The target was an HTH marR-type domain-containing protein from Mycobacteriales.

Target sequence: MSEDHEPWQSPVHRDLVAELLRMSRRKGLLPPSVGLEKSAFAILWVLSDGRPRTLRQLTEELELEQSTVNRQVNAAIKHGYLERFEVEDSLSKLIRPTDAGREAFRRDGLLRAERLEQVFADLAPGSPEALLHELRAFNDAYERTQDRHGAGQRDSKSDQRFKRGMV

Starting binder: MPPSSFGRFLTELFRYLLRLTDEDDDGLTEEERRRKREAIRRVRKILAVFFFLDDDNLDAFLAV

Folding the sequences together gives this model.
């Protein structure tokens, strides 16, 4: 009773893909009822370097639509986490955290870090080292493959420039 | 069960970020301010890997 798809879809390969997708689509560490909304935390994260931003700058850094970021900023202002202020040299208002926003960011960031600490504490002894070993082995192999293509690519770039110059 | 050294490192790294951003720049030389800004950028990049792993736009947070 073997299906046609089973010969080239081993359980190990299927499970590896599933775990990679699981990592890429993981829900946040904090439940929605605890801590800041994802959008508020993301905006406060951008502002955590101490530099206020215009709406356009936040939009560019978050890589979202401006209407989306505007709604997120307005919601965070309504919750008391952000404020707008004017600077003489700018037609656009700047956005910065309030004191409440900075405190909420501190609390939420510490909660996130502590939850990550719990995740790592639940792993078997040696698991961080084992994960590092396999990730390093993969990255090293990936870069060796790039280096072989880079060496051939350097020769190809030289040939390509010559051919391009003739065309 | 004691926490893993890496998990504790991440928690302490976030606390370090908070200290850097709370500290007044008054009295720092220009070189010290530059080093502080670089430290903040490096720390945020490390933390962003873990804080925004579940975000479709993780690359945006790594670039800041």
């Amino acid at each position: 009773m073997s299906e046609d798809h089973e010969p080239w879809q081993s359980p190990v390969h299927r499970d590896l893909v599933a775990e990679l997708l699981r990592m890429s689509r993981r829900k946040g560490l904090l439940p929605p009822s605890v801590g800041l909304e994802k959008s508020a935390f993301a905006i406060l994260w951008v502002l955590s370097d101490g530099r206020p931003r215009t709406l356009r700058q936040l939009t560019e850094e978050l890589e979202l639509e401006q209407s989306t970021v505007n709604r997120q900023v307005n919601a965070a202002i309504k919750h008391g986490y952000l404020e707008r202020f004017e600077v003489e040299d700018s037609l656009s208002k700047l956005i910065r955290p309030t004191d409440a926003g900075r405190e909420a960011f501190r609390r939420d960031g510490l909660l996130r870090a502590e939850r990550l600490e719990q995740v790592f504490a639940d792993l078997a002894p040696g698991s961080p080292e084992a994960l590092l070993h396999e990730l390093r082995a993969f990255n090293d192999a990936y870069e060796r493959t790039q280096d072989r293509h880079g060496a051939g690519q350097r020769d190809s770039k030289s040939d390509q420039r010559f051919k391009r110059g003739m065309v | 069960m004691p926490p893993s050294s890496f998990g504790r490192f991440l928690t302490e790294l976030f606390r370090y970020l908070l200290r850097l951003t709370d500290e007044d720049d008054d009295g720092l030389t220009e070189e010290e301010r530059r080093r502080k800004r670089e430290a903040i950028r490096r720390v945020r990049k490390i933390l962003a890997v873990f804080f925004f792993l579940d975000d479709d736009n993780l690359d945006a947070f790594l670039a800041v």

All structures and effects below were computed, and none was confirmed by experiment.

The first mutant, Phe6→Leu + Phe51→Leu + Ala60→Gly, was predicted to hurt binding badly, and the starting design remained the incumbent. Binder Phe51 had nestled among the target's Phe41, Trp45, Gly109, Arg112, Ala113 and Leu116, while Phe6 lay against target Phe120 and Ala60 against target Glu63. No reliable complex emerged for the mutant. Smaller side chains may have underfilled these sites, and glycine can loosen a helix.

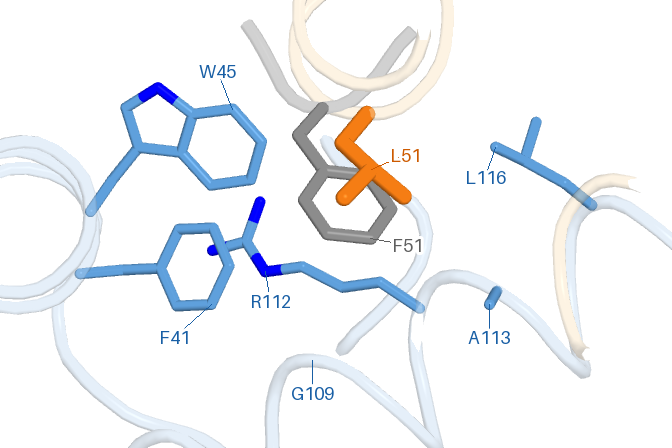
Phe51→Leu amid target Phe41, Trp45, Arg112 and Leu116, with the old side chain gray, the new one orange and target residues blue. Only one of the repeated predictions is pictured each time, with dashes for its possible hydrogen bonds; the description keeps to bonds found in a majority of the models.

Under Arg37→Gln + Arg44→Lys + Lys45→Arg, predicted binding was better, and this became the incumbent. Gln37 found a hydrogen bond to the backbone of target Asp49. Lys44 kept arginine's hydrogen bonds to the backbone of target Trp45 and Val46, traded the Asp49 salt bridge for a hydrogen bond to Ser48, and no longer crowded the like charge of target Arg53. Binder position 45 had no lasting contact either way. The gain could not be assigned to one substitution.

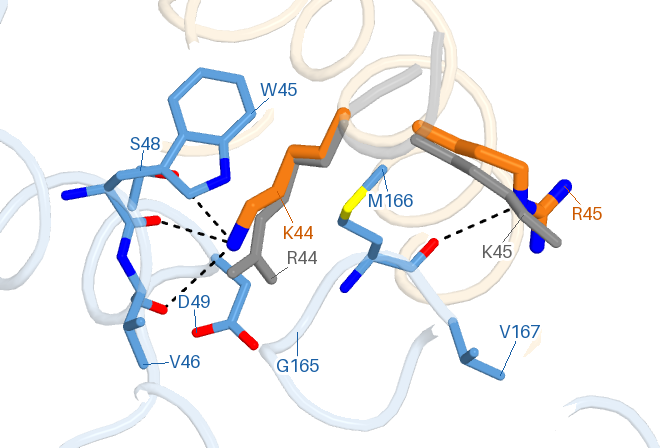
Arg44→Lys + Lys45→Arg, shown with target Trp45, Val46, Ser48 and Asp49.

Phe9→Tyr + Thr21→Met seemed to help modelled binding, and both were kept. Binder position 9 stayed off the interface. Thr21 had rested on target Asp49, whereas Met21 lay against target Ser48 and Phe105. A long, flexible, nonpolar side chain reaching an aromatic ring was a plausible explanation, though untested alone.

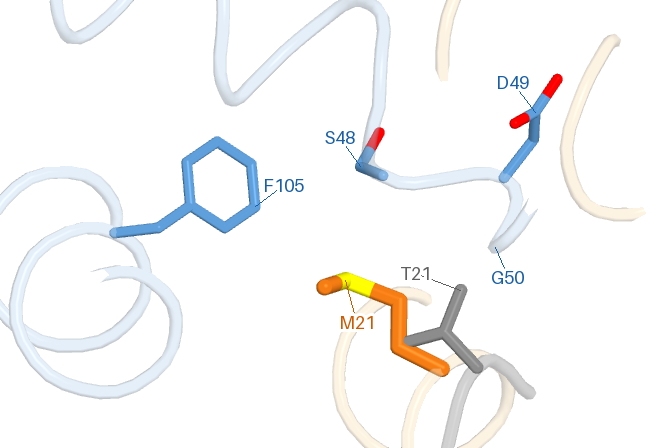
Thr21→Met with target Ser48, Asp49 and Phe105.

Modelled next was Ser4→Glu + Val64→Ala, which appeared to leave binding about the same, so the incumbent stayed. Neither serine nor glutamate at binder position 4 held the target, and Val64 had only grazed target Glu61, so there was little to lose. New contacts from binder Asp54 to target Gly28 and Lys38 brought no evident benefit.

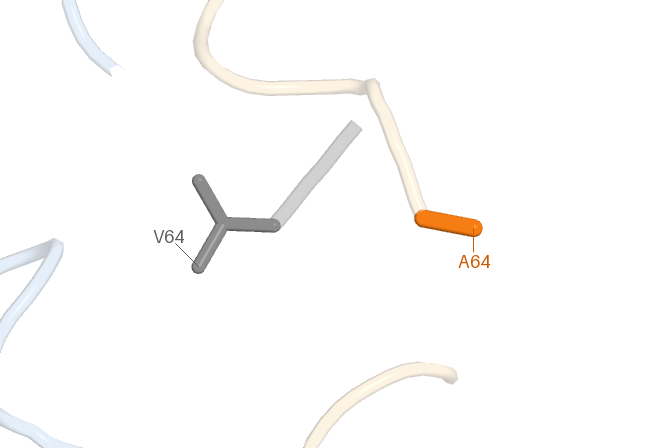
Val64→Ala, with the old binder laid onto the new pose and no target residue near enough to draw.

The Thr11→Met + Ile40→Arg + Phe51→Val variant was expected to lose a great deal of affinity and was dropped. It could not be placed on the target with confidence. Methionine could not replace Thr11's hydrogen bond to target Glu117, arginine put a long charged chain where Ile40 had met target Asp49, and valine was far smaller than Phe51. Both mutants that shrank Phe51 had now collapsed, which suggested that its pocket needed the ring, although each carried other substitutions.

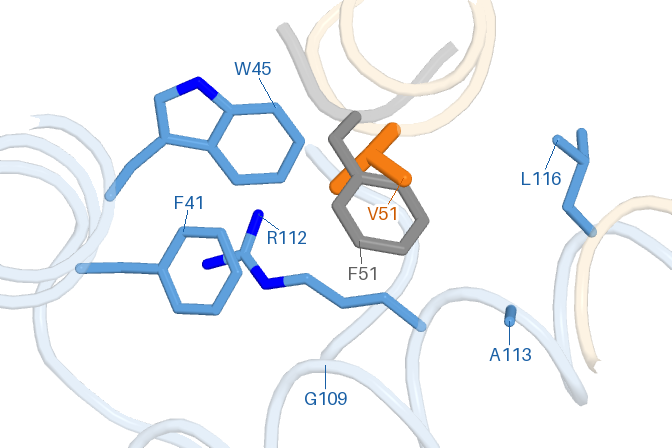
Phe51→Val amid target Phe41, Trp45, Arg112 and Leu116.

When Ser4→Glu + Phe61→Tyr was applied, predicted binding strengthened, giving a new incumbent. Tyr61 kept the ring against target Ala42 and Trp45, eased off target Leu62, and hydrogen bonded to Trp45 through its own backbone. Elsewhere, binder Arg8 formed a salt bridge with target Glu117, and binder Leu10 and Leu53 met target Leu116 and Arg26, respectively. Glu4 again made no stable contact, so tyrosine was the likelier contributor.

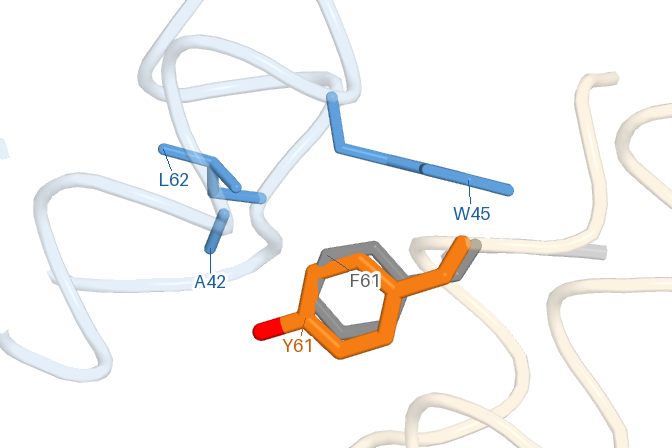
Phe61→Tyr with target Ala42, Trp45 and Leu62.

The Phe50→Leu change hurt predicted binding and was discarded. Binder Phe50 had spanned target Leu116 and Phe120, but leucine reached only Leu116. Binder Arg8 and Arg15 also let go of target Glu117 and Leu110, respectively. Being hydrophobic was apparently not enough here, and the site seemed to need the reach of the ring.

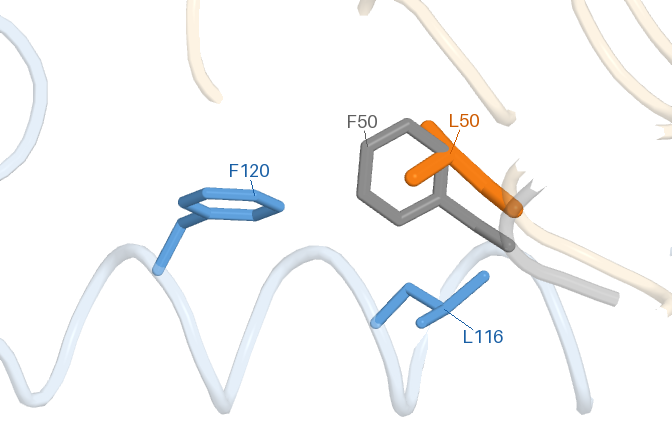
Phe50→Leu with target Leu116 and Phe120.

Under Arg8→His, computed binding was essentially unaffected, and the incumbent kept its arginine. The shorter, mostly neutral histidine gave up the salt bridge and only brushed target Glu117. That ion pair was evidently worth little, as is common where water competes for the charges.

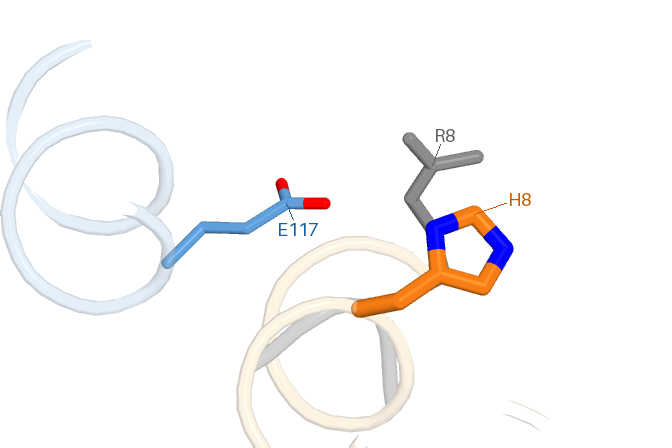
Arg8→His with target Glu117.

Phe6→Trp + Leu17→Phe + Leu53→Ala seemed to hurt modelled binding severely and was rejected. Trp6 touched target Pro128 as well as Phe120, Phe17 settled against target Ser48 and Phe105, and binder Asp22 paired with target Arg106. On the other hand, Ala53 lost target Arg26, binder Phe51 lost its backbone hydrogen bond to target Arg112, and the Arg8 salt bridge disappeared. The bulkier rings may have shifted the binder's seating, but the contacts did not clearly explain so large a drop.

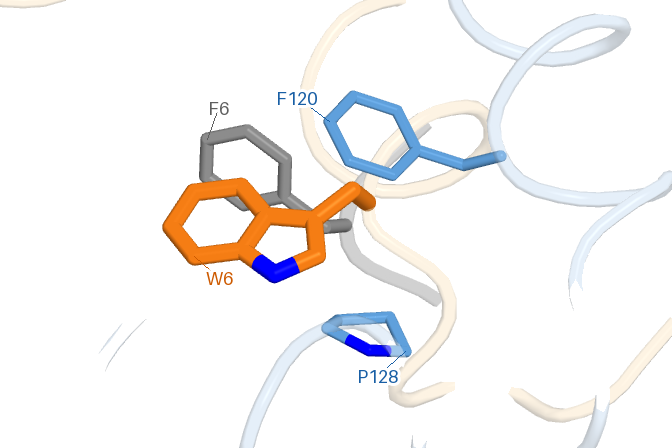
Phe6→Trp with target Phe120 and Pro128.

With Leu62→Ala in the binder, the modelled binding appeared enhanced, and the mutant took over as incumbent. Neither side chain had a persistent target contact, so the effect was presumably indirect. Binder Val64 now packed against target Val46 and Glu61, while the Arg8 salt bridge and binder Ala60's contact with target Leu62 went away. The small, helix-friendly alanine may have let the binder's C-terminal end settle closer.

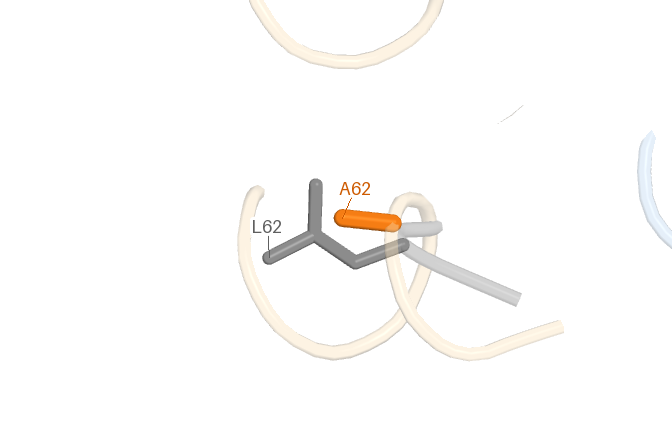
Binder Leu62→Ala, with no target residue near enough to draw.

The Phe6→Leu + Val64→Ala variant was predicted to lose affinity and was set aside. Leu6 still met target Phe120, but Ala64 only skimmed the area around target Val46 and Glu61 where valine had packed. Binder Leu53 also left target Arg26. Trimming Val64 may have cost more now that it had a seat, though Leu6 could equally have been responsible.

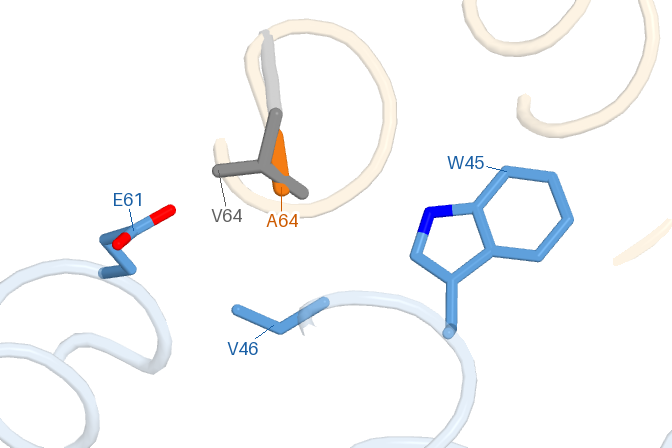
Val64→Ala with target Trp45, Val46 and Glu61.

When Phe6→Leu + Glu12→Arg was applied, predicted binding weakened, and the incumbent held. Binder position 12 stayed clear of the target with either charge, and Leu6 remained on target Phe120. The contact partners therefore offered no explanation, but losing the ring-to-ring packing was a reasonable suspect.

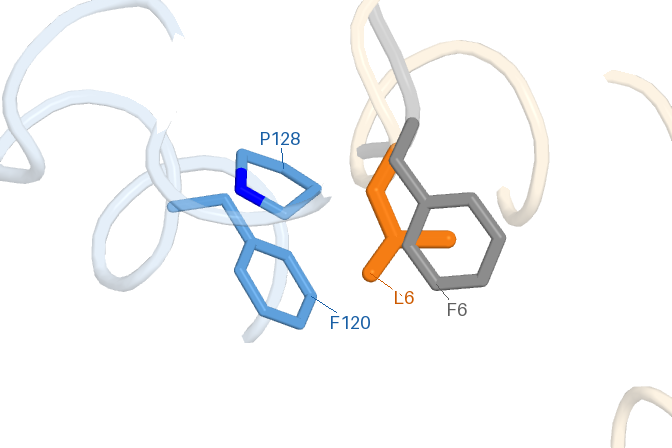
Phe6→Leu with target Phe120 and Pro128.

The Lys44→Phe + Asn57→Ala + Ala60→Leu change hurt predicted binding drastically and was not kept. No trustworthy binding arrangement was found. Binder Lys44 had hydrogen bonded to target Ser48 and the Trp45 backbone, and binder Asn57 to the backbone of target Leu62. Neither replacement side chain could do that, and Leu60 added bulk where alanine had fitted against target Glu63. Any of these could have contributed.

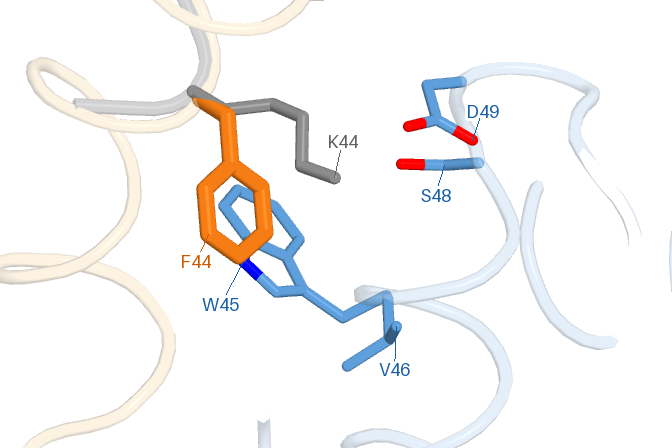
Lys44→Phe, with the variant laid onto the earlier design's pose, beside target Trp45, Val46, Ser48 and Asp49.

Under Val43→Ile + Leu53→Met, expected binding was about the same, so neither was adopted. Binder position 43 stayed away from the target, and Met53 leaned on target Arg26 as leucine had. That site seemed to accept either nonpolar chain.

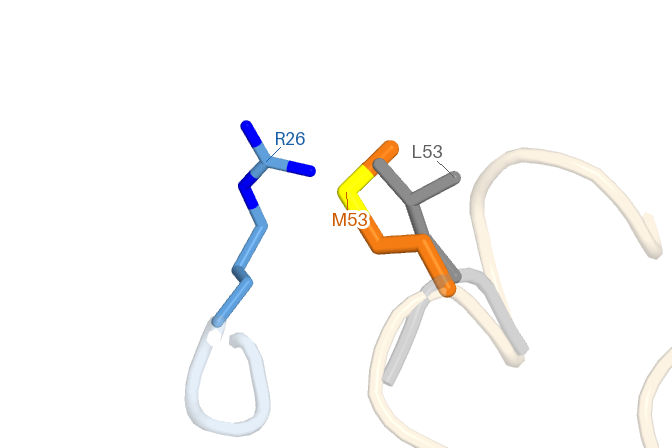
Leu53→Met with target Arg26.

Pro3→Gly + Val64→Ala seemed to hurt computed binding and was passed over. Gly3 came lightly into range of target Phe120 and Pro128, while Ala64 kept target Val46 but lost Glu61. Thinner packing at one end of the binder, or a floppier backbone at the other, could account for the loss.

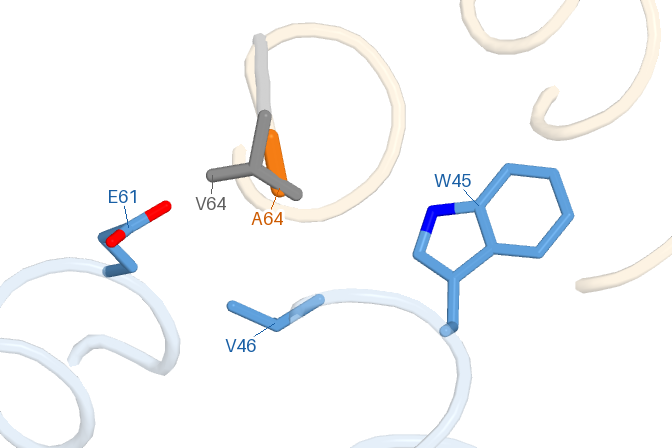
Val64→Ala with target Trp45, Val46 and Glu61.

Phe6→Leu was then modelled alone and appeared to impair binding, leaving the incumbent in place. Leucine still touched target Phe120, but binder Phe52, Leu53 and Asp54 lost their packing on target Ala42, Arg26 and Gly28, respectively. The return of the Arg8 salt bridge did not compensate. The ring may have helped seat the whole binder, and its removal could explain the two preceding Leu6 results without blaming the accompanying substitutions.

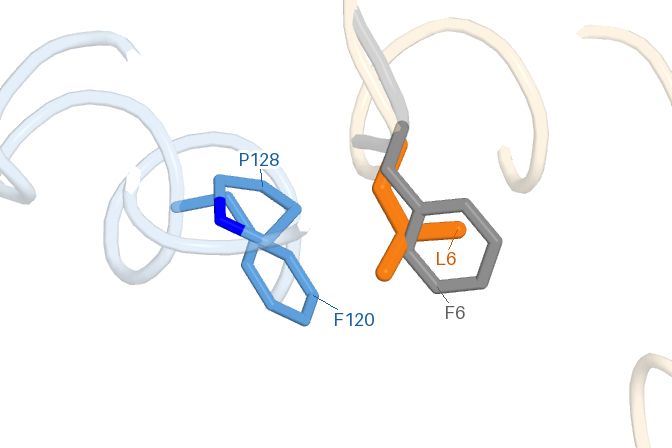
Phe6→Leu with target Phe120 and Pro128.

The best design carried Ser4→Glu + Phe9→Tyr + Thr21→Met + Arg37→Gln + Arg44→Lys + Lys45→Arg + Phe61→Tyr + Leu62→Ala. It was predicted to bind far better than the start, with a confidently modelled interface.

Final binder: MPPESFGRYLTELFRYLLRLMDEDDDGLTEEERRRKQEAIRRVKRILAVFFFLDDDNLDAYAAV

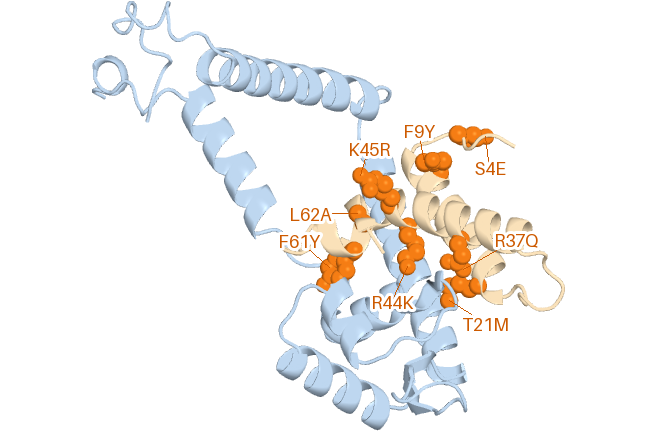
The final complex, with the target pale blue, the binder pale orange and the side chains that differ from the start as orange spheres.

Overall, the predictions favored an aromatic binding face. Binder Phe51 filled the pocket between target Phe41, Trp45 and the stretch from Gly109 to Leu116, with Phe52 and Tyr61 against target Ala42 and Trp45, and Phe6 and Phe50 against target Phe120. Binder Phe14, never varied, shared target Phe105 with Met21. Around these, the favored design used hydrogen-bonding side chains at binder positions 11, 37, 44 and 57, small alanines at 60 and 62, and valine at 64, whereas the salt bridge from position 8 looked dispensable. The clearest thing to avoid was leucine in place of Phe6 or Phe50. On the weaker evidence of combined substitutions, the predictions also disfavored shrinking Phe51, trimming Val64 once it was seated, enlarging positions 6 and 17, and removing the hydrogen-bonding side chains at 11, 44 and 57.